The surface this nanobody covered on a thioredoxin from Cocleimonas took in the loops near the start of the chain, parts of neighbouring helices and a stretch of β-strand. It mixed acidic side chains with hydrophobic ones, and offered backbone groups for hydrogen bonding. Every structure and binding effect described here was computed, not measured.

The target sequence: MNKVAELDEFTIHEVLSDLDGIALVFFSGPHCASCHHLKSLLNTEFKKFVDHFHDFAAFEIKADKAAALVNEFGVFHLPSMYLYNDGEFHCELHAEAITRKLIEAIELALTKPAEEEP

The starting nanobody: QVQLVESGGGLVQAGGSLRLSCAASGFISSNEFMAWYRQAPGKEREWVAAIGPKGGSTRYADSVKGRFTISRDNAKNTVYLQMNSLKPEDTAVYYCNVIDIDWSVGSDNYWGQGTQVTVSA

Predicted complex (target, then binder):
């Protein structure tokens, strides 16, 4: 029942740049309870995101295995969430791990111009 | 669901060649990203090469550039790694990885069980 593929420094660029839609990417750690909750929510309620956004994908980056990406994105807390739109970086996303709140935060973020990549 | 079977490993002398295959079966979307990784005894798994969904985009680790070629046959859902000019340091278990993206059901990673490549001096 996994809906969230893992990316690393060797796959992230090709995968994300090739997407036509919304991608939510988050950094996680093995001892991060809120990361496990976010992943569980994305897996169990994935259909709601697809129904709302049409083209939606979610990806996990394990921070303890991807030091190069942690440094590139300047990750200092977990989970850290990032939004891509049509293959381009859009923003860092700040929201509670509650389906309605995540959807609302993504909608609001998409009304704003893209931020600069980290 | 998706199953990956690597084959083509074996024992070869330095300077020789091997061709690895990874056959994917089960539910396959049109947005597959395929890669080869390898792991030598006592070392961490390292990335070797990757190929995009339609086969046009290929990338290689610096240590294998010019010696290895990744390719795919989409009709057979199979990815290949042609390994030429093999060196003892290429000795490892080689793993196939598929990132399968399906906009309706989500995305996931799949790994094969690996195939041993041993290069003797």
């Amino acid at each position: 029942m996994n809906k969230v593929a893992e990316l690393d420094e060797f796959t992230i660029h090709e995968v994300l740049s090739d997407l036509d839609g919304i991608a939510l990417v988050f950094f996680s750690g093995p001892h991060c309870a809120s990361c496990h909750h976010l992943k569980s929510l994305l897996n169990t309620e994935f259909k709601k995101f697809v129904d709302h956004f049409h083209d939606f994908a979610a990806f996990e980056i394990k921070a303890d295995k991807a030091a190069a990406l942690v440094n590139e994105f300047g990750v200092f807390h977990l989970p850290s969430m990032y939004l891509y739109n049509d293959g381009e970086f859009h923003c860092e996303l700040h929201a509670e791990a509650i389906t309605r709140k995540l959807i609302e935060a993504i909608e609001l973020a998409l009304t704003k111009p893209a931020e600069e990549e980290p | 669901q998706v199953q990956l079977v690597e084959s083509g490993g074996g024992l070869v002398q330095a300077g020789g060649s091997l061709r690895l295959s990874c056959a994917a079966s089960g539910f396959i979307s049109s947005n597959e990203f395929m890669a080869w990784y390898r792991q030598a005894p006592g070392k961490e798994r390292e990335w070797v090469a990757a190929i995009g969904p339609k086969g046009g985009s290929t990338r290689y680790a610096d240590s294998v550039k010019g010696r290895f070629t990744i390719s795919r046959d989409n009709a057979k859902n199979t990815v290949y790694l042609q390994m030429n000019s093999l060196k003892p340091e290429d000795t490892a278990v080689y793993y196939c990885n598929v990132i399968d993206i399906d906009w309706s059901v989500g995305s996931d990673n799949y790994w094969g069980q690996g195939t041993q490549v041993t290069v003797s001096a």

Positions run sequentially along each chain, without an antibody numbering scheme. Each mutant was built on the best design so far, the incumbent, and compared with it. The starting nanobody could not be placed on the target with any certainty.

The first mutant changed G to R at position 52 and R to F at position 59, both in CDR2, and predicted binding was reduced. Neither it nor the incumbent had a dependable binding position, so contacts could not say why.

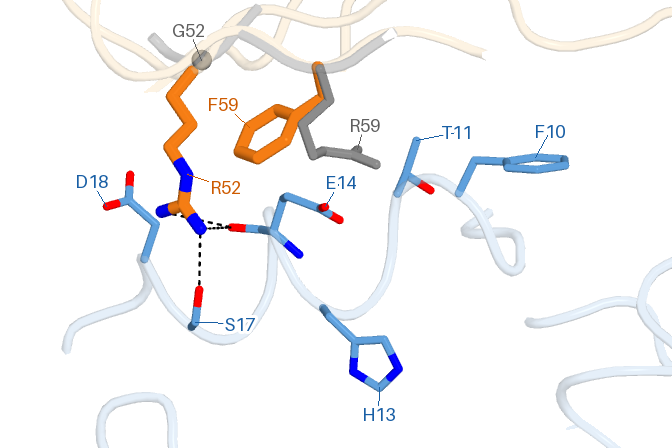
G to R at 52 and R to F at 59 near target F10 and E14, with old side chains gray, new ones orange and target residues blue. These views use one predicted model apiece and draw its polar contacts as dashes; a bond that most other predictions lack is treated as absent in the text.

F to I at position 33 in CDR1, together with G to H at position 52, gave a poorer predicted binder. An aromatic ring was lost and a flexible glycine gained bulk, but the placement remained uncertain.

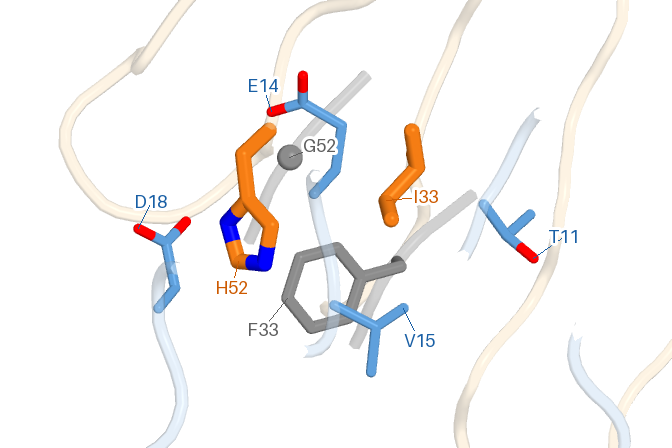
F to I at 33 and G to H at 52, with target E14, V15 and D18.

In CDR3, V to I at position 105 and D to T at position 108 left predicted binding essentially unchanged. A slightly larger hydrophobe and one less negative charge did not settle the complex, and the incumbent stayed.

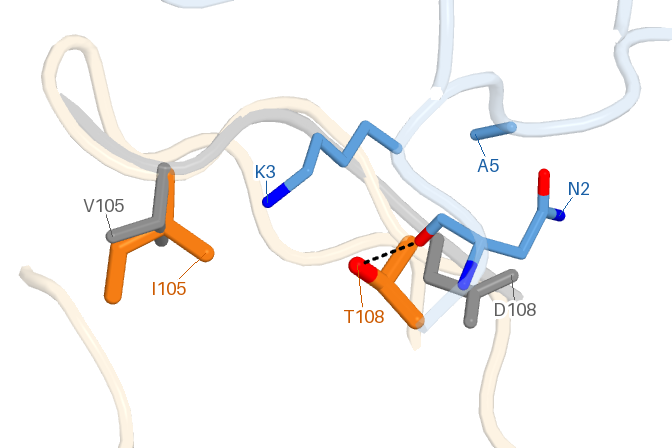
V to I at 105 and D to T at 108, with target N2, K3 and A5.

With S to N at position 107, also in CDR3, computed binding went down. The side chain stayed polar but grew, and there were no trustworthy contacts to interpret.

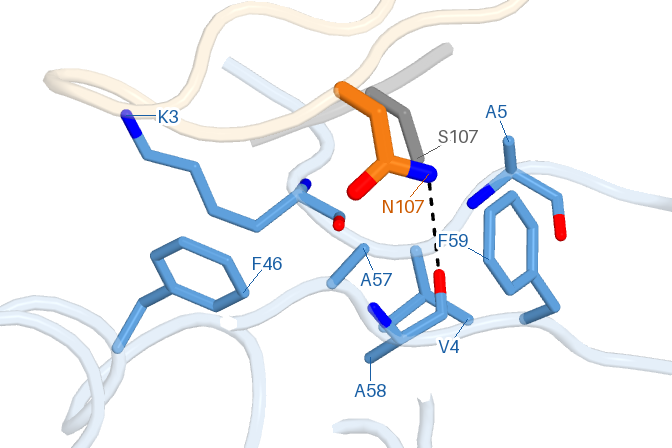
S to N at 107, with target K3, V4, A5 and F59.

V to I at position 105 returned with D to G at position 108, and predicted binding was reduced. Only position 108 differed from the earlier pairing, so glycine appeared less suitable there than threonine, though the model was too uncertain to show why.

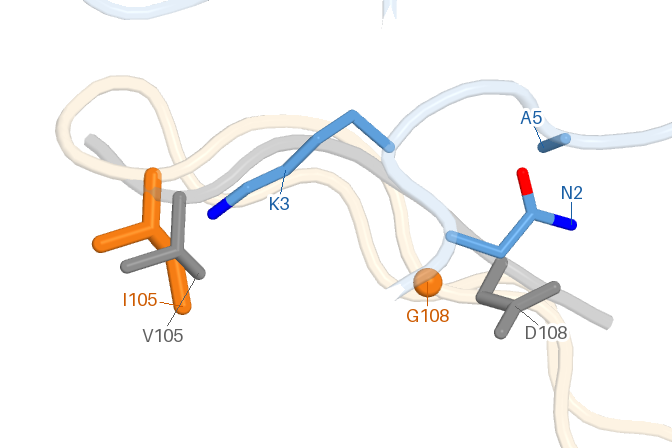
V to I at 105 and D to G at 108, with target N2, K3 and A5.

Combining G to R at position 52 with W to V at position 103 in CDR3 made a poorer predicted binder. With no reliable docking, the loss could not be assigned to either mutation.

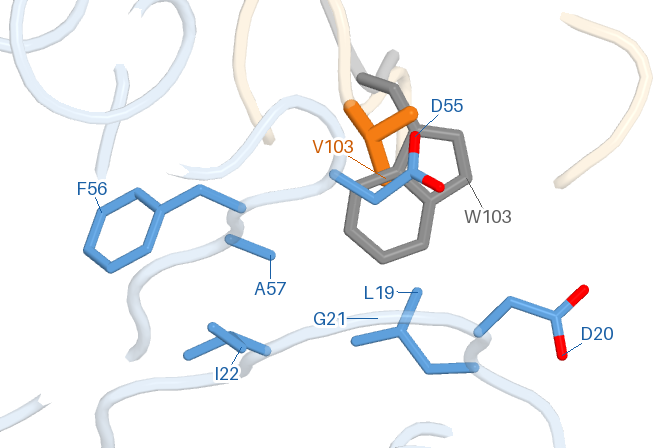
W to V at 103, with target L19, D20 and D55.

G to L at position 106 lowered computed binding. Leucine restricts a loop more than glycine does, but the unsettled model could not show whether that mattered.

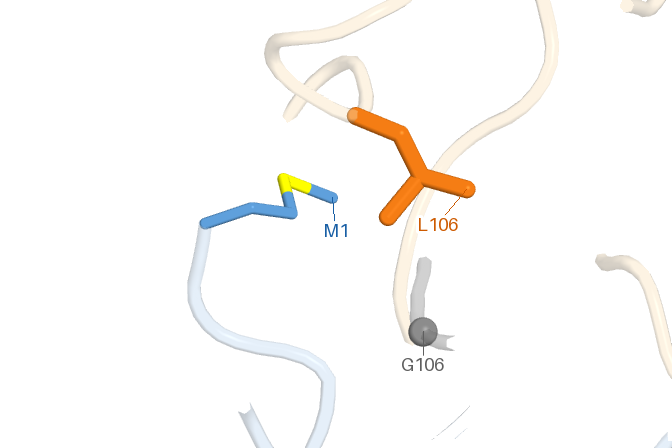
G to L at 106 near target M1, with the old binder overlaid on the new pose.

F to I at position 33, this time alone, reduced predicted binding. The complex was still ill-defined, but the result suggested that a branched hydrophobe could not stand in for the ring.

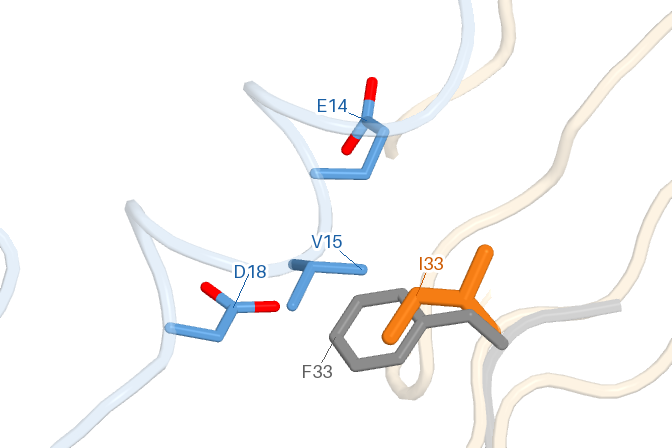
F to I at 33, with target E14, V15 and D18.

For S to R at position 107, computed binding went down. Like asparagine, arginine enlarged the side chain without yielding a credible interface.

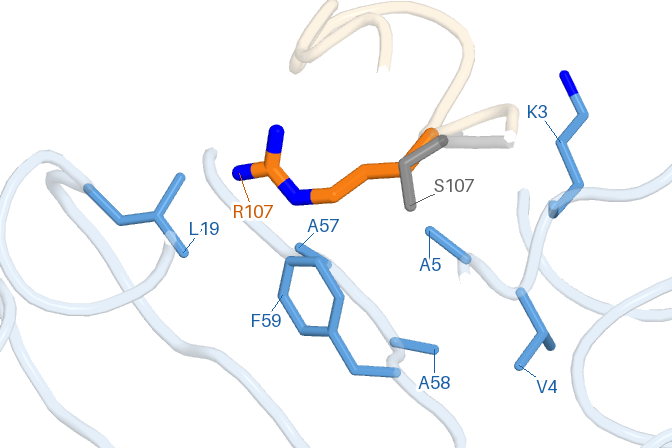
S to R at 107, with target K3, A5 and F59.

W to D at position 103 produced a poorer predicted binder. A large aromatic became a small acid, and where the nanobody sat remained in doubt.

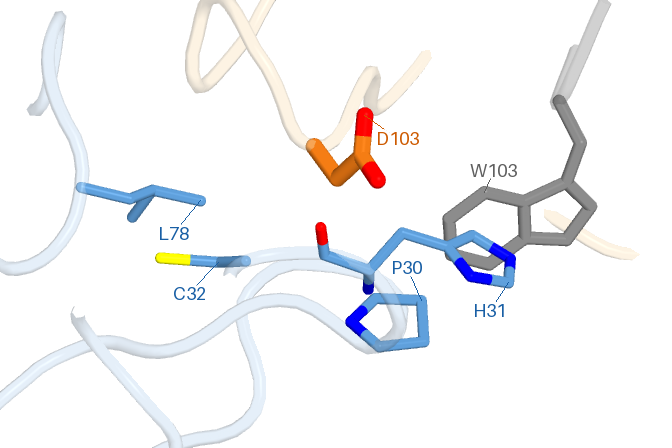
W to D at 103 near target P30, H31 and C32, with the old binder overlaid on the new pose.

With W to Y at position 103, predicted binding was greatly improved. Where the tryptophan design had no dependable placement, Y103 lay against target L19, D20, D55, F56 and A57, and hydrogen-bonded to the backbone of D20. Tyrosine probably suited this junction of loop and strand because it combines a flat packing surface with a polar tip. Tryptophan is bulkier and differently shaped, while valine and aspartate have no ring. This mutant became the incumbent.

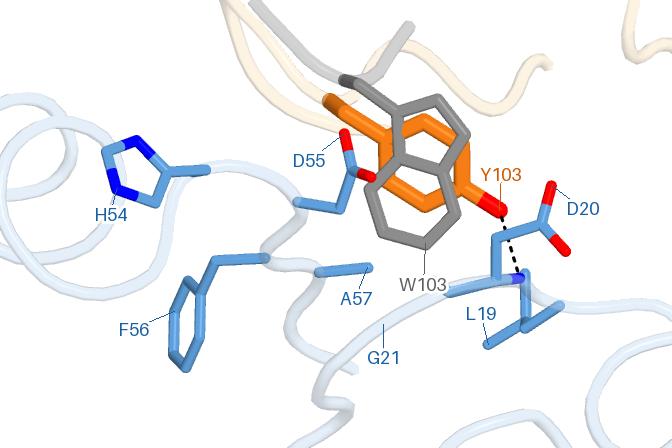
W to Y at 103, with target L19, D20, D55, F56 and A57.

S to T at position 57 in CDR2, paired with G to D at position 106, sent computed binding sharply down. In the incumbent, the nanobody's S57 hydrogen-bonded to target E14, and its G106 just grazed target K3 and F46. The mutant lost its defined placement. A branched side chain might have disturbed the hydrogen bond, or aspartate might have strained the loop; the pair could not distinguish these.

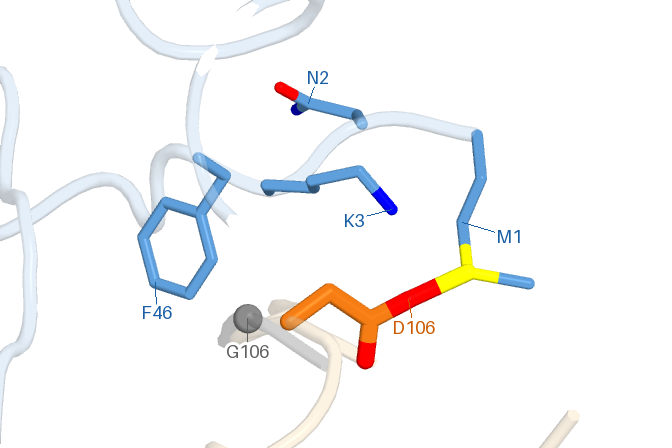
G to D at 106, with target K3 and F46.

F to N at position 33 and R to K at position 59 made a far poorer predicted binder. The nanobody's F33 had rested on E14, V15 and D18 of a target helix, while its R59 hydrogen-bonded to the backbone of target F10. Afterwards, no contacts could be trusted. Asparagine lacks the broad face of the ring, and lysine keeps arginine's charge but not its hydrogen-bonding geometry, so either could have contributed.

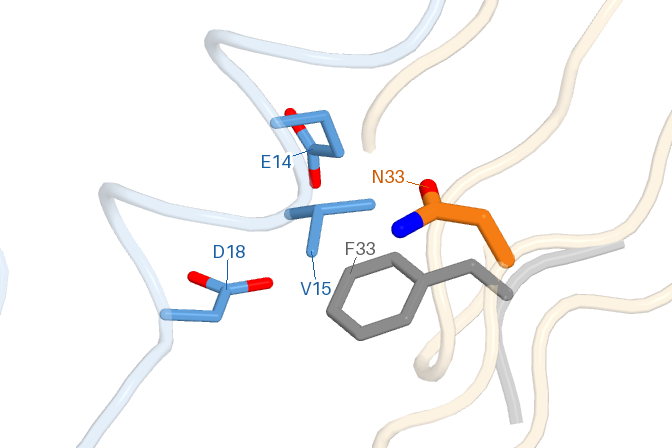
F to N at 33, with target E14, V15 and D18.

After S to N at position 57 and S to P at position 107, predicted binding was greatly reduced. The nanobody's S107 had made backbone-to-backbone hydrogen bonds with target K3, V4 and A5, and the mutant could no longer be docked reliably. Proline has no backbone NH to donate, making it a plausible cause, but the serine that bonded to target E14 was replaced too.

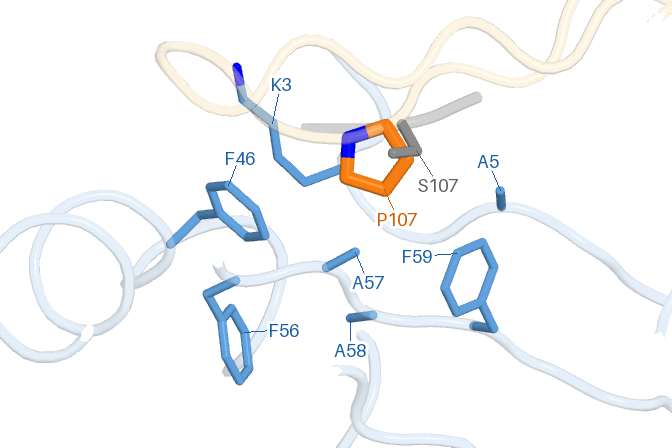
S to P at 107, with target K3, A5 and F59.

S to R at position 104 and V to L at position 105, neighbours in CDR3, improved predicted binding. Like the serine before it, R104 only brushed target F46 and V50, and L105 kept valine's backbone hydrogen bond to target K3. These contacts did not explain the gain, and neither mutation was tested alone. Both were carried forward in the new incumbent.

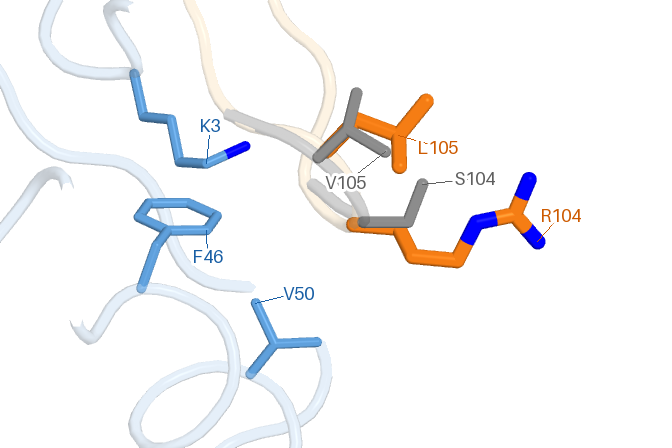
S to R at 104 and V to L at 105, with target K3, F46 and V50.

S to A at position 107 brought computed binding down. Alanine preserved the backbone bonds to target K3, V4 and A5, and even added packing against target F59, so the contacts did not account for the loss. Since every replacement for this serine had fared worse, its small size and its hydroxyl may both have mattered.

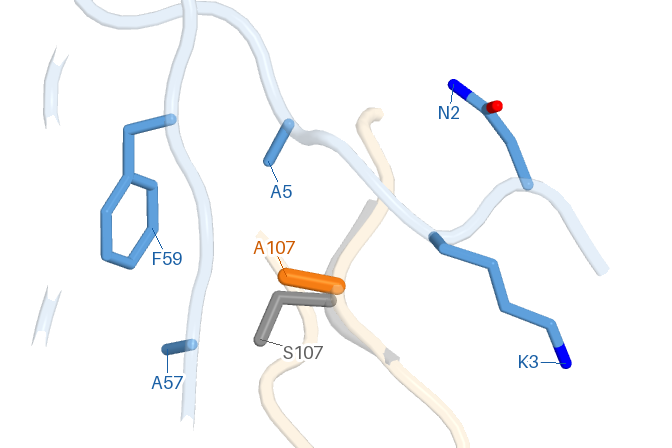
S to A at 107, with target K3, A5 and F59.

I to V at position 101 in CDR3, along with S to A at position 107, gave a poorer predicted binder. V101 still touched target L19 and F59, as isoleucine had, and A107 behaved as before, but the nanobody's Y103 lost its contact with target A57. The shorter valine may have loosened this hydrophobic cluster, although the alanine had been enough to cause a decline alone.

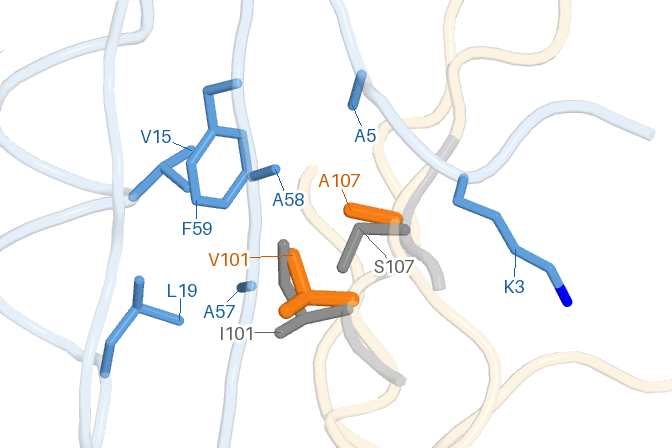
I to V at 101 and S to A at 107, with target L19, A57 and F59.

With G to T at position 52 and S to A at position 107, predicted binding was reduced. Threonine, like glycine, only skimmed target E14. A107 kept the backbone bonds, and the nanobody's R59 gained packing against target E14. That added contact did not rescue the alanine design.

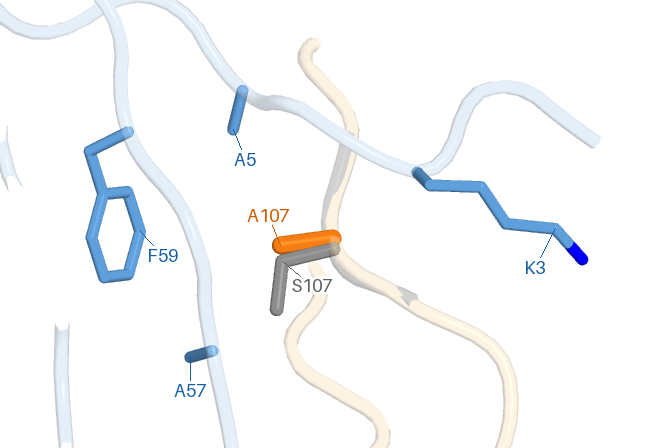
S to A at 107, with target K3, A5, A57 and F59.

The best design overall therefore carried W to Y at position 103, S to R at position 104 and V to L at position 105. It was a far better predicted binder than the start, with an interface modelled at moderate confidence.

Its sequence: QVQLVESGGGLVQAGGSLRLSCAASGFISSNEFMAWYRQAPGKEREWVAAIGPKGGSTRYADSVKGRFTISRDNAKNTVYLQMNSLKPEDTAVYYCNVIDIDYRLGSDNYWGQGTQVTVSA

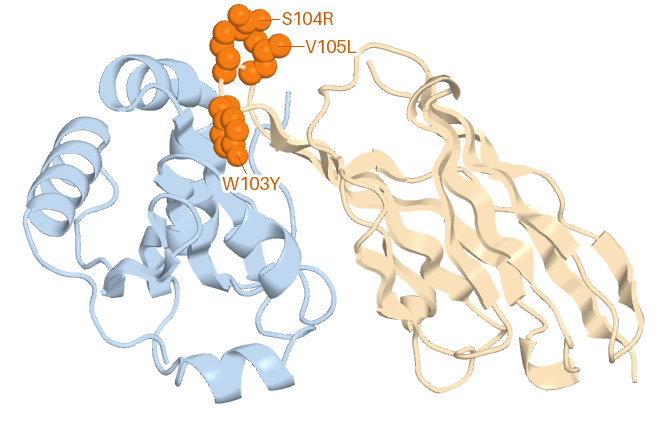
The final complex, with the target pale blue, the binder pale orange and side chains that differ from the start as orange spheres.

For this target, the predictions favored above all a tyrosine at binder position 103, packed against target L19, D20, D55 and A57 and bonded to the backbone of D20. Beside it, hydrophobic I101 covered target L19 and F59. The binder's L105 and S107 held the target's N-terminal stretch through backbone hydrogen bonds, with serine preferred at 107 and the R104 and L105 pair favored together. Polar D108 and N109 extended that grip to target N2 and E6.

Around the target's E14 helix, the models favored an aromatic at binder position 33, a small hydroxyl at 57, and an arginine at 59 that formed a salt bridge with E14 and reached the backbone of target F10. Support for the last two came only from contacts and paired mutations. The binder's Y37, W47 and I99 met target D8, F10 and T11 respectively, but were never varied.

The predictions argued against losing the ring at binder position 33 or 103, or replacing S107 or G106. Enlarging G52 never helped either, though it was always tried alongside another mutation.